Mutating a nanobody against an HMG box protein

The surface that the binder covers is mostly helical, with a short loop and a mix of charged, polar and hydrophobic side chains. It belongs to an HMG box domain-containing protein from Oikopleura dioica. All structures and binding changes here are computed predictions, and none is confirmed by measurement.

Target sequence: MGRAKKDPNAPKRPQTAFFLFAADNRADAKKCLPEGSRVSEVAKKLGVMWKEVDAKTKEKYQSQAEENKAKYAEEMEAYRNSQAVTANDSE

Starting nanobody: QVQLQESGGGLVQPGGSLRLSCAASGTTVSTHPMGWYRQAPGKERELVASIFTKGFTLYAESVEGRFTISRDNVKNTLYLQMNSLKPEDTAMYYCRDFDTNSWGQGTQVTVSS

Backbone model:
Amino acid sequence: MGRAKKDPNAPKRPQTAFFLFAADNRADAKKCLPEGSRVSEVAKKLGVMWKEVDAKTKEKYQSQAEENKAKYAEEMEAYRNSQAVTANDSE
Amino acid sequence: QVQLQESGGGLVQPGGSLRLSCAASGTTVSTHPMGWYRQAPGKERELVASIFTKGFTLYAESVEGRFTISRDNVKNTLYLQMNSLKPEDTAMYYCRDFDTNSWGQGTQVTVSS
């Protein structure tokens, strides 16, 4: 029963390793592309970059993502418990 | 107040190597995305290599495997190691700081027998 629903108080899903990498590099990637490049081309460039990134950098982002995932799991457990209590109290 | 000064260009035979340097002042090479561009006669200026703030590097397909961008944070200098040079690499080479949109004056590379 621990399924999250659209609720502004629900914990937000953690970003994946790729998304953490992309957040660090998006501004630079945009600046390096020709003027007027579209958002989709920036995203494609970041995807190519992620495939070529060295192992130590990839491990860094994967470790950060795993830490965030563990924290999210704890927050979701607390949230599910609060939702069960709130649902009972609403009667 | 940002100044970029390229050096290391010259005449080299096909298959040869050159190392370009871009000495920077008024900016910090290690914390800004930086790049090397080239412009051959009658052609548009093109990006050939870049290095991101976090150290990730990118290359144009025409130079991949032959050129290497790097930087020395102590000397505040950007480098382009160019190996296996071809006549089509002949161009004026420019250093650029992407954050300040600053350019150097260029250094000429000529690959000819």
């Amino acid at each position: 029963m621990g399924r999250a629903k659209k609720d502004p108080n629900a914990p937000k899903r953690p970003q994946t390793a790729f998304f953490l990498f992309a957040a660090d590099n998006r501004a630079d990637a945009k600046k390096c592309l020709p003027e007027g490049s579209r958002v989709s081309e920036v995203a494609k460039k970041l995807g190519v970059m992620w495939k070529e990134v060295d192992a130590k950098t990839k491990e860094k982002y994967q470790s950060q993502a795993e830490e965030n995932k563990a924290k999210y799991a704890e927050e979701m457990e607390a949230y599910r418990n609060s939702q069960a209590v709130t649902a009972n109290d609403s009667e | 107040q940002v100044q970029l000064q390229e050096s290391g260009g010259g005449l080299v035979q096909p298959g040869g190597s050159l190392r370009l340097s871009c000495a920077a002042s008024g900016t910090t090479v290690s914390t800004h995305p930086m790049g090397w561009y080239r412009q051959a006669p009658g052609k548009e200026r093109e990006l050939v290599a870049s290095i991101f703030t976090k150290g990730f590097t990118l290359y144009a397909e025409s130079v991949e495997g032959r050129f290497t961008i790097s930087r020395d944070n102590v000397k505040n200098t950007l480098y382009l190691q160019m190996n296996s040079l071809k006549p089509e690499d002949t161009a004026m080479y420019y250093c650029r700081d992407f954050d300040t949109n600053s350019w150097g004056q260029g250094t000429q590379v000529t690959v000819s027998s």

Residues are numbered sequentially along each chain, not by an antibody scheme. Mutations are always in the binder, and each step is compared with the incumbent, the best design so far.

Q: Step 1 is F52K, in CDR2. The starting design has no reliable pose, so binder F52 has no known partners. Is the variant predicted to hold onto the target as well as before?

A: No, it is predicted to hold on less well. The variant has no reliable pose either, so contacts cannot explain the drop. The starting design remains the incumbent.

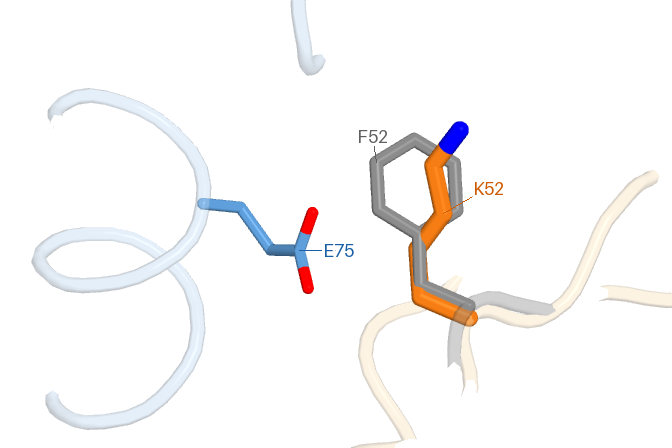
F52K near target E75, with the old binder laid onto the new pose; in close-ups the old side chain is gray, the new one orange and target residues blue. Only one of the repeated predictions is pictured each time, with dashes for its possible hydrogen bonds; the discussion ignores those that don't recur across predictions.

Q: Step 2 is S50M/T57L, replacing small polar CDR2 residues whose partners are likewise unknown. Does it disrupt the predicted association with the target?

A: No, predicted association is greatly promoted, and this becomes the incumbent. A credible pose appears, with binder M50 against target D28 and C32, while binder L57 makes no lasting contact. Methionine's longer, nonpolar chain may reach a surface that serine cannot, though this step does not separate the mutations.

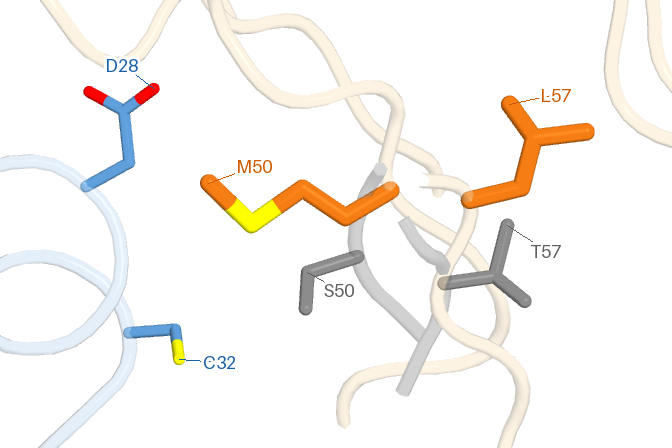
S50M/T57L with target D28 and C32.

Q: Step 3 is P33S, in CDR1, where the proline rests against target D28. Should I expect it to leave binding intact, or change it?

A: Expect a change, much for the worse. The model no longer places the binder with confidence. Proline's ring may both fit against the target and stiffen the loop, which serine cannot reproduce.

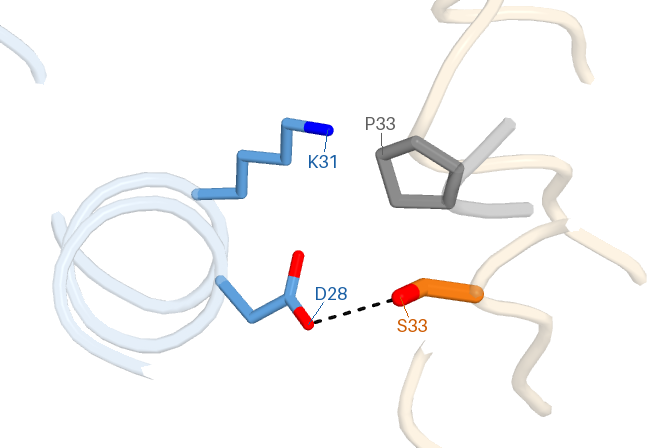
P33S with target D28 and K31.

Q: Step 4 is T53V/F98Y. Binder T53, in CDR2, hydrogen-bonds to target D28 through backbone and side chain, and binder F98, in CDR3, lies against target K31 and C32. Determine whether the variant retains, exceeds or falls short of the incumbent's predicted binding.

A: It falls far short in the prediction, with no dependable pose. Valine removes a hydroxyl that bonds to the aspartate, and tyrosine adds one at a packing contact. Either could be responsible.

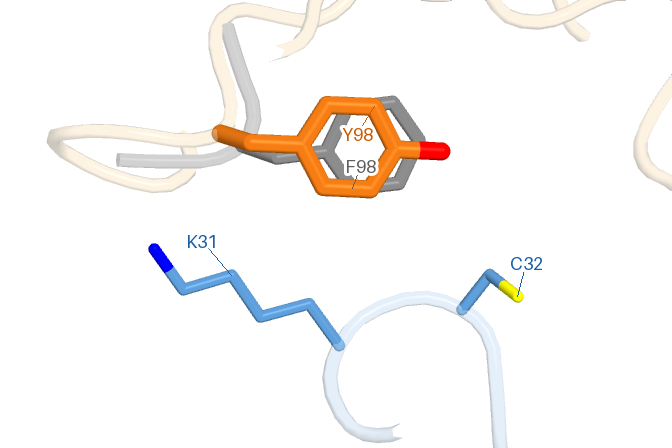
F98Y with target K31 and C32, the variant laid onto the earlier design's pose.

Q: Step 5 is K54R, at a CDR2 lysine that leans on target D24. What would you expect it to do to the strength of binding, if anything?

A: Probably weaken it greatly. The predicted pose becomes uncertain. Since the positive charge is kept, arginine's broader, flat tip may be a poorer fit here.

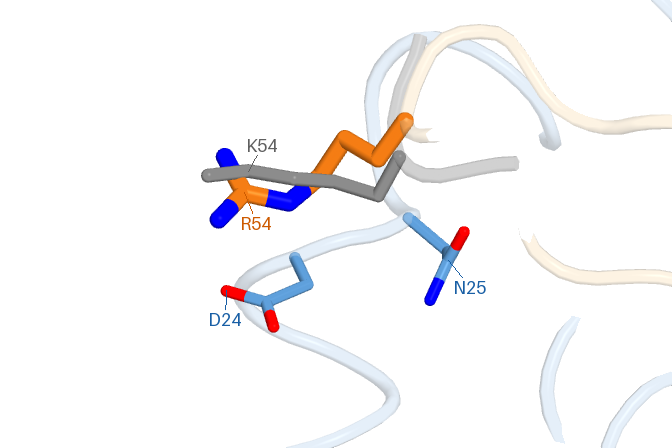
K54R with target D24 and N25.

Q: Step 6 is P33I/F56L. Binder P33 touches target D28, and binder F56, in CDR2, sits against target F21, M49 and V53. Does the modelled variant still hold on as well as before?

A: No, it is predicted to hold on far less well, and no clear pose remains. Both replacements are hydrophobic, so the rings' shapes may matter, but the blame cannot be divided.

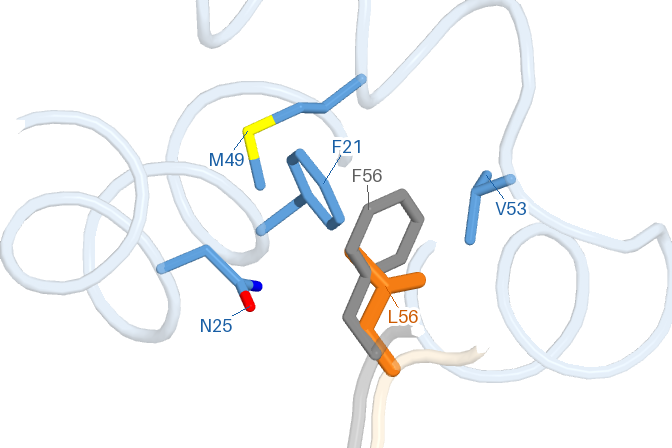
F56L with target F21, N25, M49 and V53.

Q: Step 7 is F56I/R96F. Binder F56 covers that same hydrophobic patch, while binder R96, in CDR3, only grazes target K31. Is the pair predicted to disrupt association?

A: Yes, predicted association is severely disrupted, leaving no settled pose. Losing the well-packed ring at 56 seems the likelier cause, though it is not isolated.

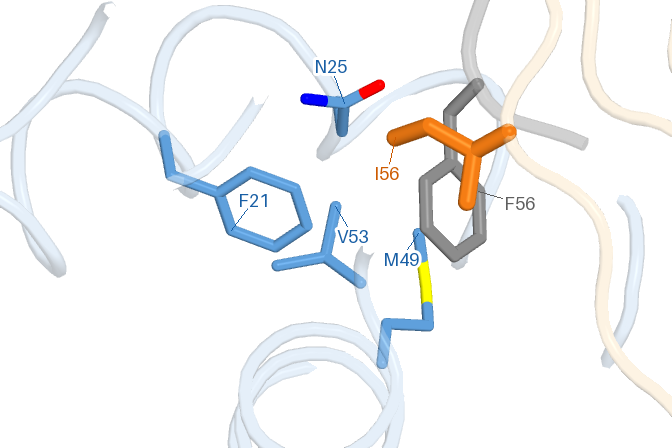
F56I with target F21, N25, M49 and V53.

Q: Step 8 is M50S/F52L. Binder M50 meets target D28 and C32, and binder F52 meets target N25, D28, A29 and M49. Should I expect binding to stay intact, or change?

A: Expect it to change greatly for the worse, with no trustworthy pose. Both side chains shrink, which may leave too little packing around target D28. The design from step 2 is still the incumbent.

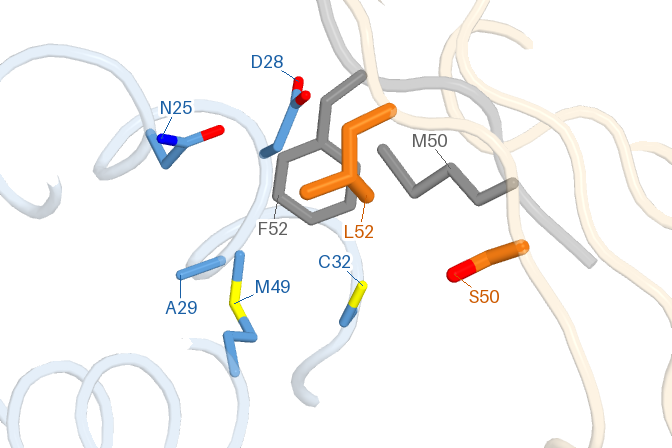
M50S/F52L with target N25, D28, A29, C32 and M49.

Q: Step 9 is F52L alone, replacing the ring that lies on target N25, D28, A29 and M49. Determine whether predicted binding retains, exceeds or falls short of the incumbent's level.

A: It exceeds it in the prediction, and F52L is carried forward. The pose shifts, and binder L52 touches target F21, N25, D28 and M49. Binder F56 leaves target F21 and M49 for target N25, T57 and Y61, and binder M50 loses target D28. Leucine's compact shape may let the loop settle better. Step 8 differs from this variant only by M50S, so its loss points to a need for the methionine.

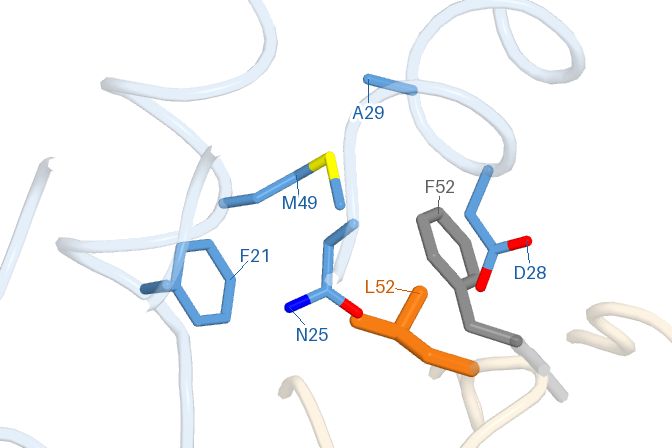
F52L with target F21, N25, D28, A29 and M49.

Q: Step 10 is P33R/Y59F. Binder P33 now touches target D28 and K31, and binder Y59, in CDR2, forms a backbone-to-backbone hydrogen bond with target E52. What would you expect this to do to binding strength?

A: Probably weaken it greatly, as the model finds no convincing pose. Phenylalanine could keep the backbone bond, so suspicion falls on the bulky, positive arginine beside target K31, although the pair cannot prove it.

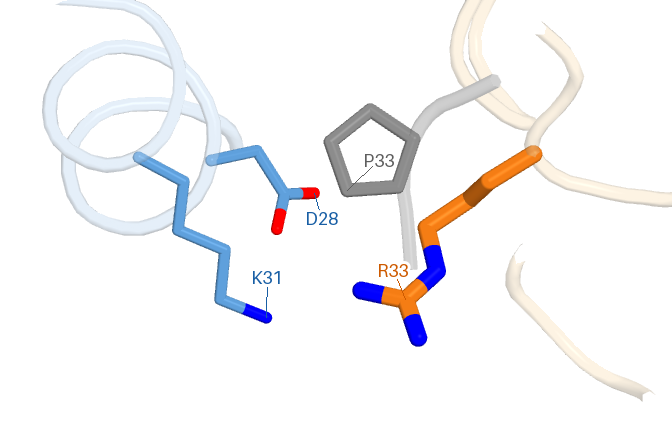
P33R with target D28 and K31.

Q: Step 11 is T53V/L57Y. Binder T53 hydrogen-bonds to target D28. Binder L57 now rests on target D54, in the loop, and bonds to it through the backbone. Is the variant predicted to hold on as well as before?

A: No, its predicted hold is far poorer, and its placement is uncertain. As in step 4, the hydroxyl at 53 is gone, but tyrosine's bulk at 57 could also be at fault.

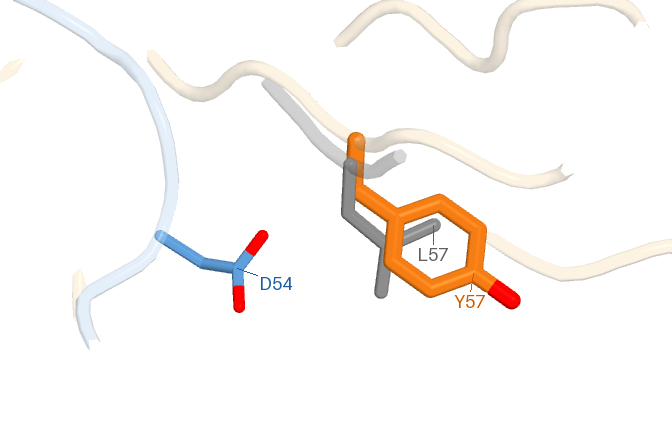
L57Y with target D54.

Q: Step 12 is L57E/R96F. Binder L57 packs and bonds at target D54, and binder R96 brushes target K31 and C32. Does the pair disrupt predicted association?

A: No, predicted association is about unchanged, and the incumbent stays. Binder E57 keeps the packing and backbone bonds despite bringing a like charge close to target D54. Binder F96 has no consistent partner, and target K31 trades contact with binder F98 for binder H32. Backbone bonds need no particular side chain, which may help explain the tolerance, though the mutations could offset each other.

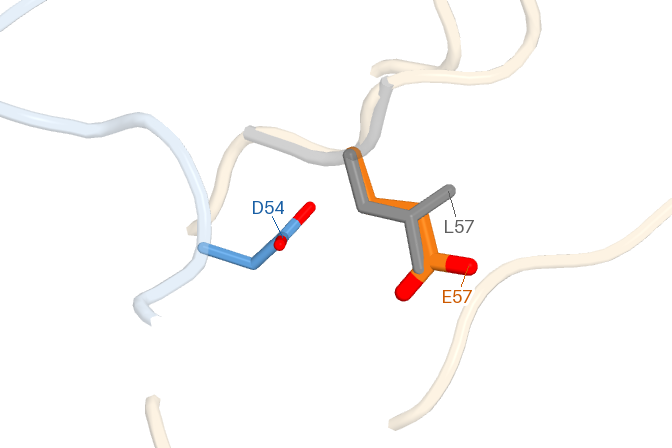
L57E with target D54.

Q: Step 13 is F56Y/L58Q, both in CDR2. Binder F56 lies on target N25, T57 and Y61, and binder L58 on target M49, E52 and V53. Should I expect binding to stay intact, or change?

A: Expect a large change for the worse. The pose shifts, putting binder Y56 on target F21, M49 and V53, while binder Q58 hydrogen-bonds to target E52. Binder M50 loses target C32, and binder L52 loses target F21 and N25. The new polar bond apparently cannot repay the lost packing.

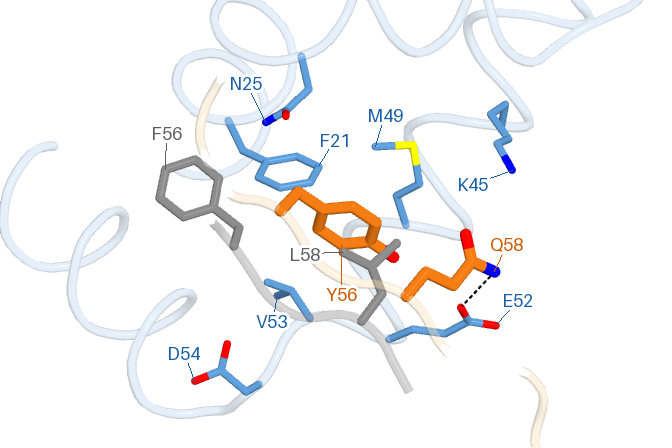
F56Y/L58Q with target F21, N25, K45, M49, E52, V53 and D54.

Q: Step 14 is F56L alone, replacing the ring on target N25, T57 and Y61. Determine whether the variant retains, exceeds or falls short of the incumbent's predicted binding.

A: It is predicted to fall far short, and the pose is no longer reliable. This isolates position 56, where leucine probably cannot fill the space of a broad, flat ring. That fits steps 6 and 7 too.

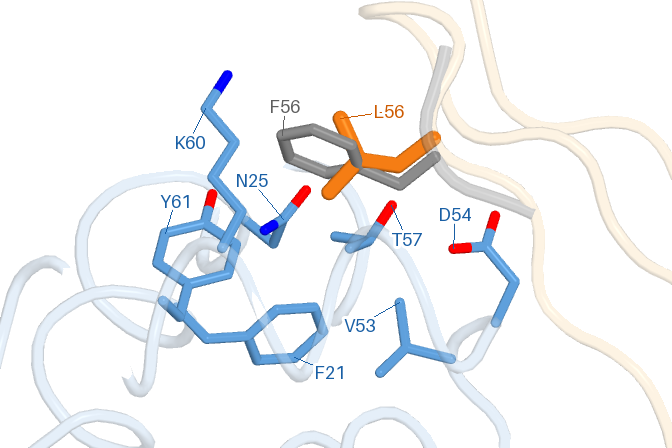
F56L with target F21, N25, V53, D54, T57, K60 and Y61.

Q: Step 15 is P33I/L52V. Binder P33 touches target D28 and K31, and binder L52 touches target F21, N25, D28 and M49. What would you expect to happen to binding strength?

A: It probably weakens sharply, with no well-defined pose. Valine may be too short to span leucine's partners, but every variant lacking the proline has fared badly, so the cause is ambiguous.

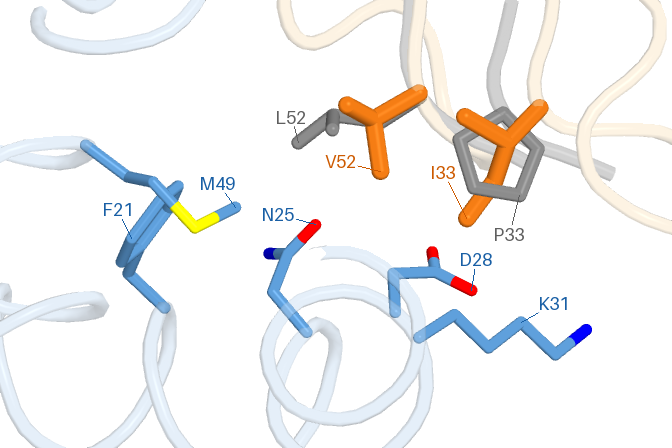
P33I/L52V with target F21, N25, D28, K31 and M49.

Q: Step 16 is L52Y, replacing the leucine that spans target F21, N25, D28 and M49. Does the modelled variant hold on as well as before?

A: No, it is predicted to hold on much less well. Binder Y52 keeps only target D28 and M49. Binder H32 gains target K31, but binder L57 loses its packing and bonds with target D54. The larger, polar-tipped ring may push CDR2 out of place.

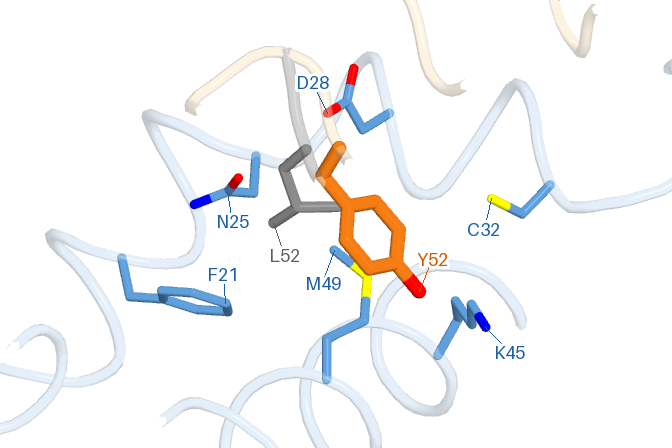
L52Y with target F21, N25, D28, C32, K45 and M49.

Q: Step 17 is L57M, at the leucine that packs and forms backbone bonds with target D54. Is it predicted to disrupt association?

A: Yes, predicted association is strongly disrupted. Binder M57 keeps those contacts, and the only loss is between binder L52 and target D28. The contacts do not explain so large a drop, especially as glutamate was tolerated here in step 12.

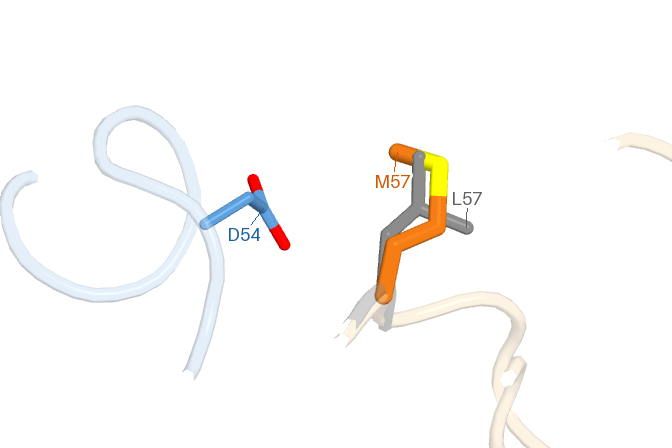
L57M with target D54.

Q: Step 18 is T53S/Y59G. Binder T53 hydrogen-bonds to target D28, and the backbone of binder Y59 bonds to that of target E52. Should I expect binding to stay intact, or change?

A: Expect a change for the better, and this becomes the incumbent. Binder S53 and G59 preserve those hydrogen bonds. Serine keeps the hydroxyl that valine lacked, and a backbone bond needs no ring. The smaller residues may ease the fit, but the contacts do not explain the gain, and neither mutation can take sole credit.

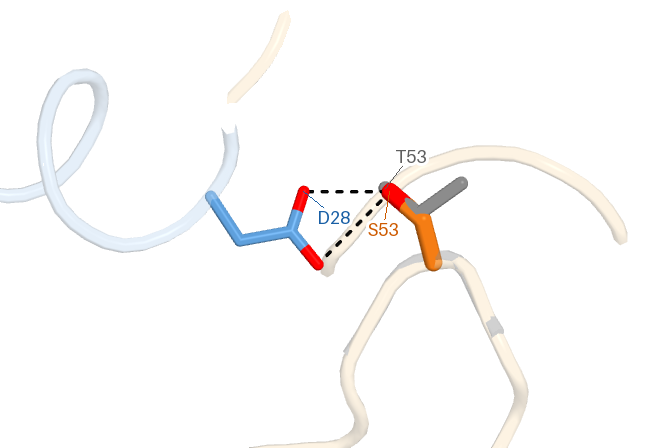
T53S with target D28.

The best design overall is that of step 18. It carries S50M/F52L/T53S/T57L/Y59G, has a confidently modelled interface and is predicted to bind far better than the start.

Final nanobody: QVQLQESGGGLVQPGGSLRLSCAASGTTVSTHPMGWYRQAPGKERELVAMILSKGFLLGAESVEGRFTISRDNVKNTLYLQMNSLKPEDTAMYYCRDFDTNSWGQGTQVTVSS

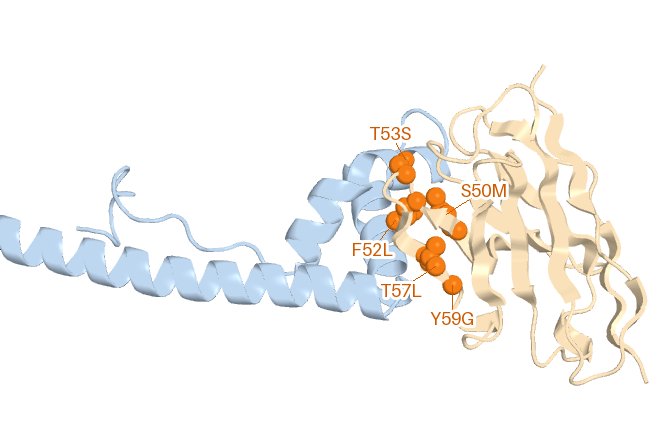
The whole final complex, with the target pale blue, the binder pale orange and the side chains that differ from the start as orange spheres.

The predictions favor a binder whose CDR2 carries the interface with closely fitted hydrophobic side chains. They want methionine at 50 against target C32, leucine at 52 across target F21, N25, D28 and M49, and phenylalanine at 56 on target N25, T57 and Y61. Leucine at 58 covers target M49, E52 and V53, though it is never varied alone.

Around that core, they favor proline at 33 and, less certainly, a small hydroxyl side chain at 53, both at target D28, with lysine at 54 beside target D24. Binder 57 and 59 bond through their backbones to target D54 and E52, and leucine and glycine serve there. In CDR3, binder F98 lies on target K31 and C32, R96 bonds to the backbone of target K31, and D99 forms a salt bridge with that lysine.

The predictions argue against replacing the proline, shrinking 50 or 56, or putting tyrosine or lysine at 52. Even conservative swaps such as K54R and L57M are predicted to cost heavily, so matching charge or hydrophobicity appears insufficient without matching shape.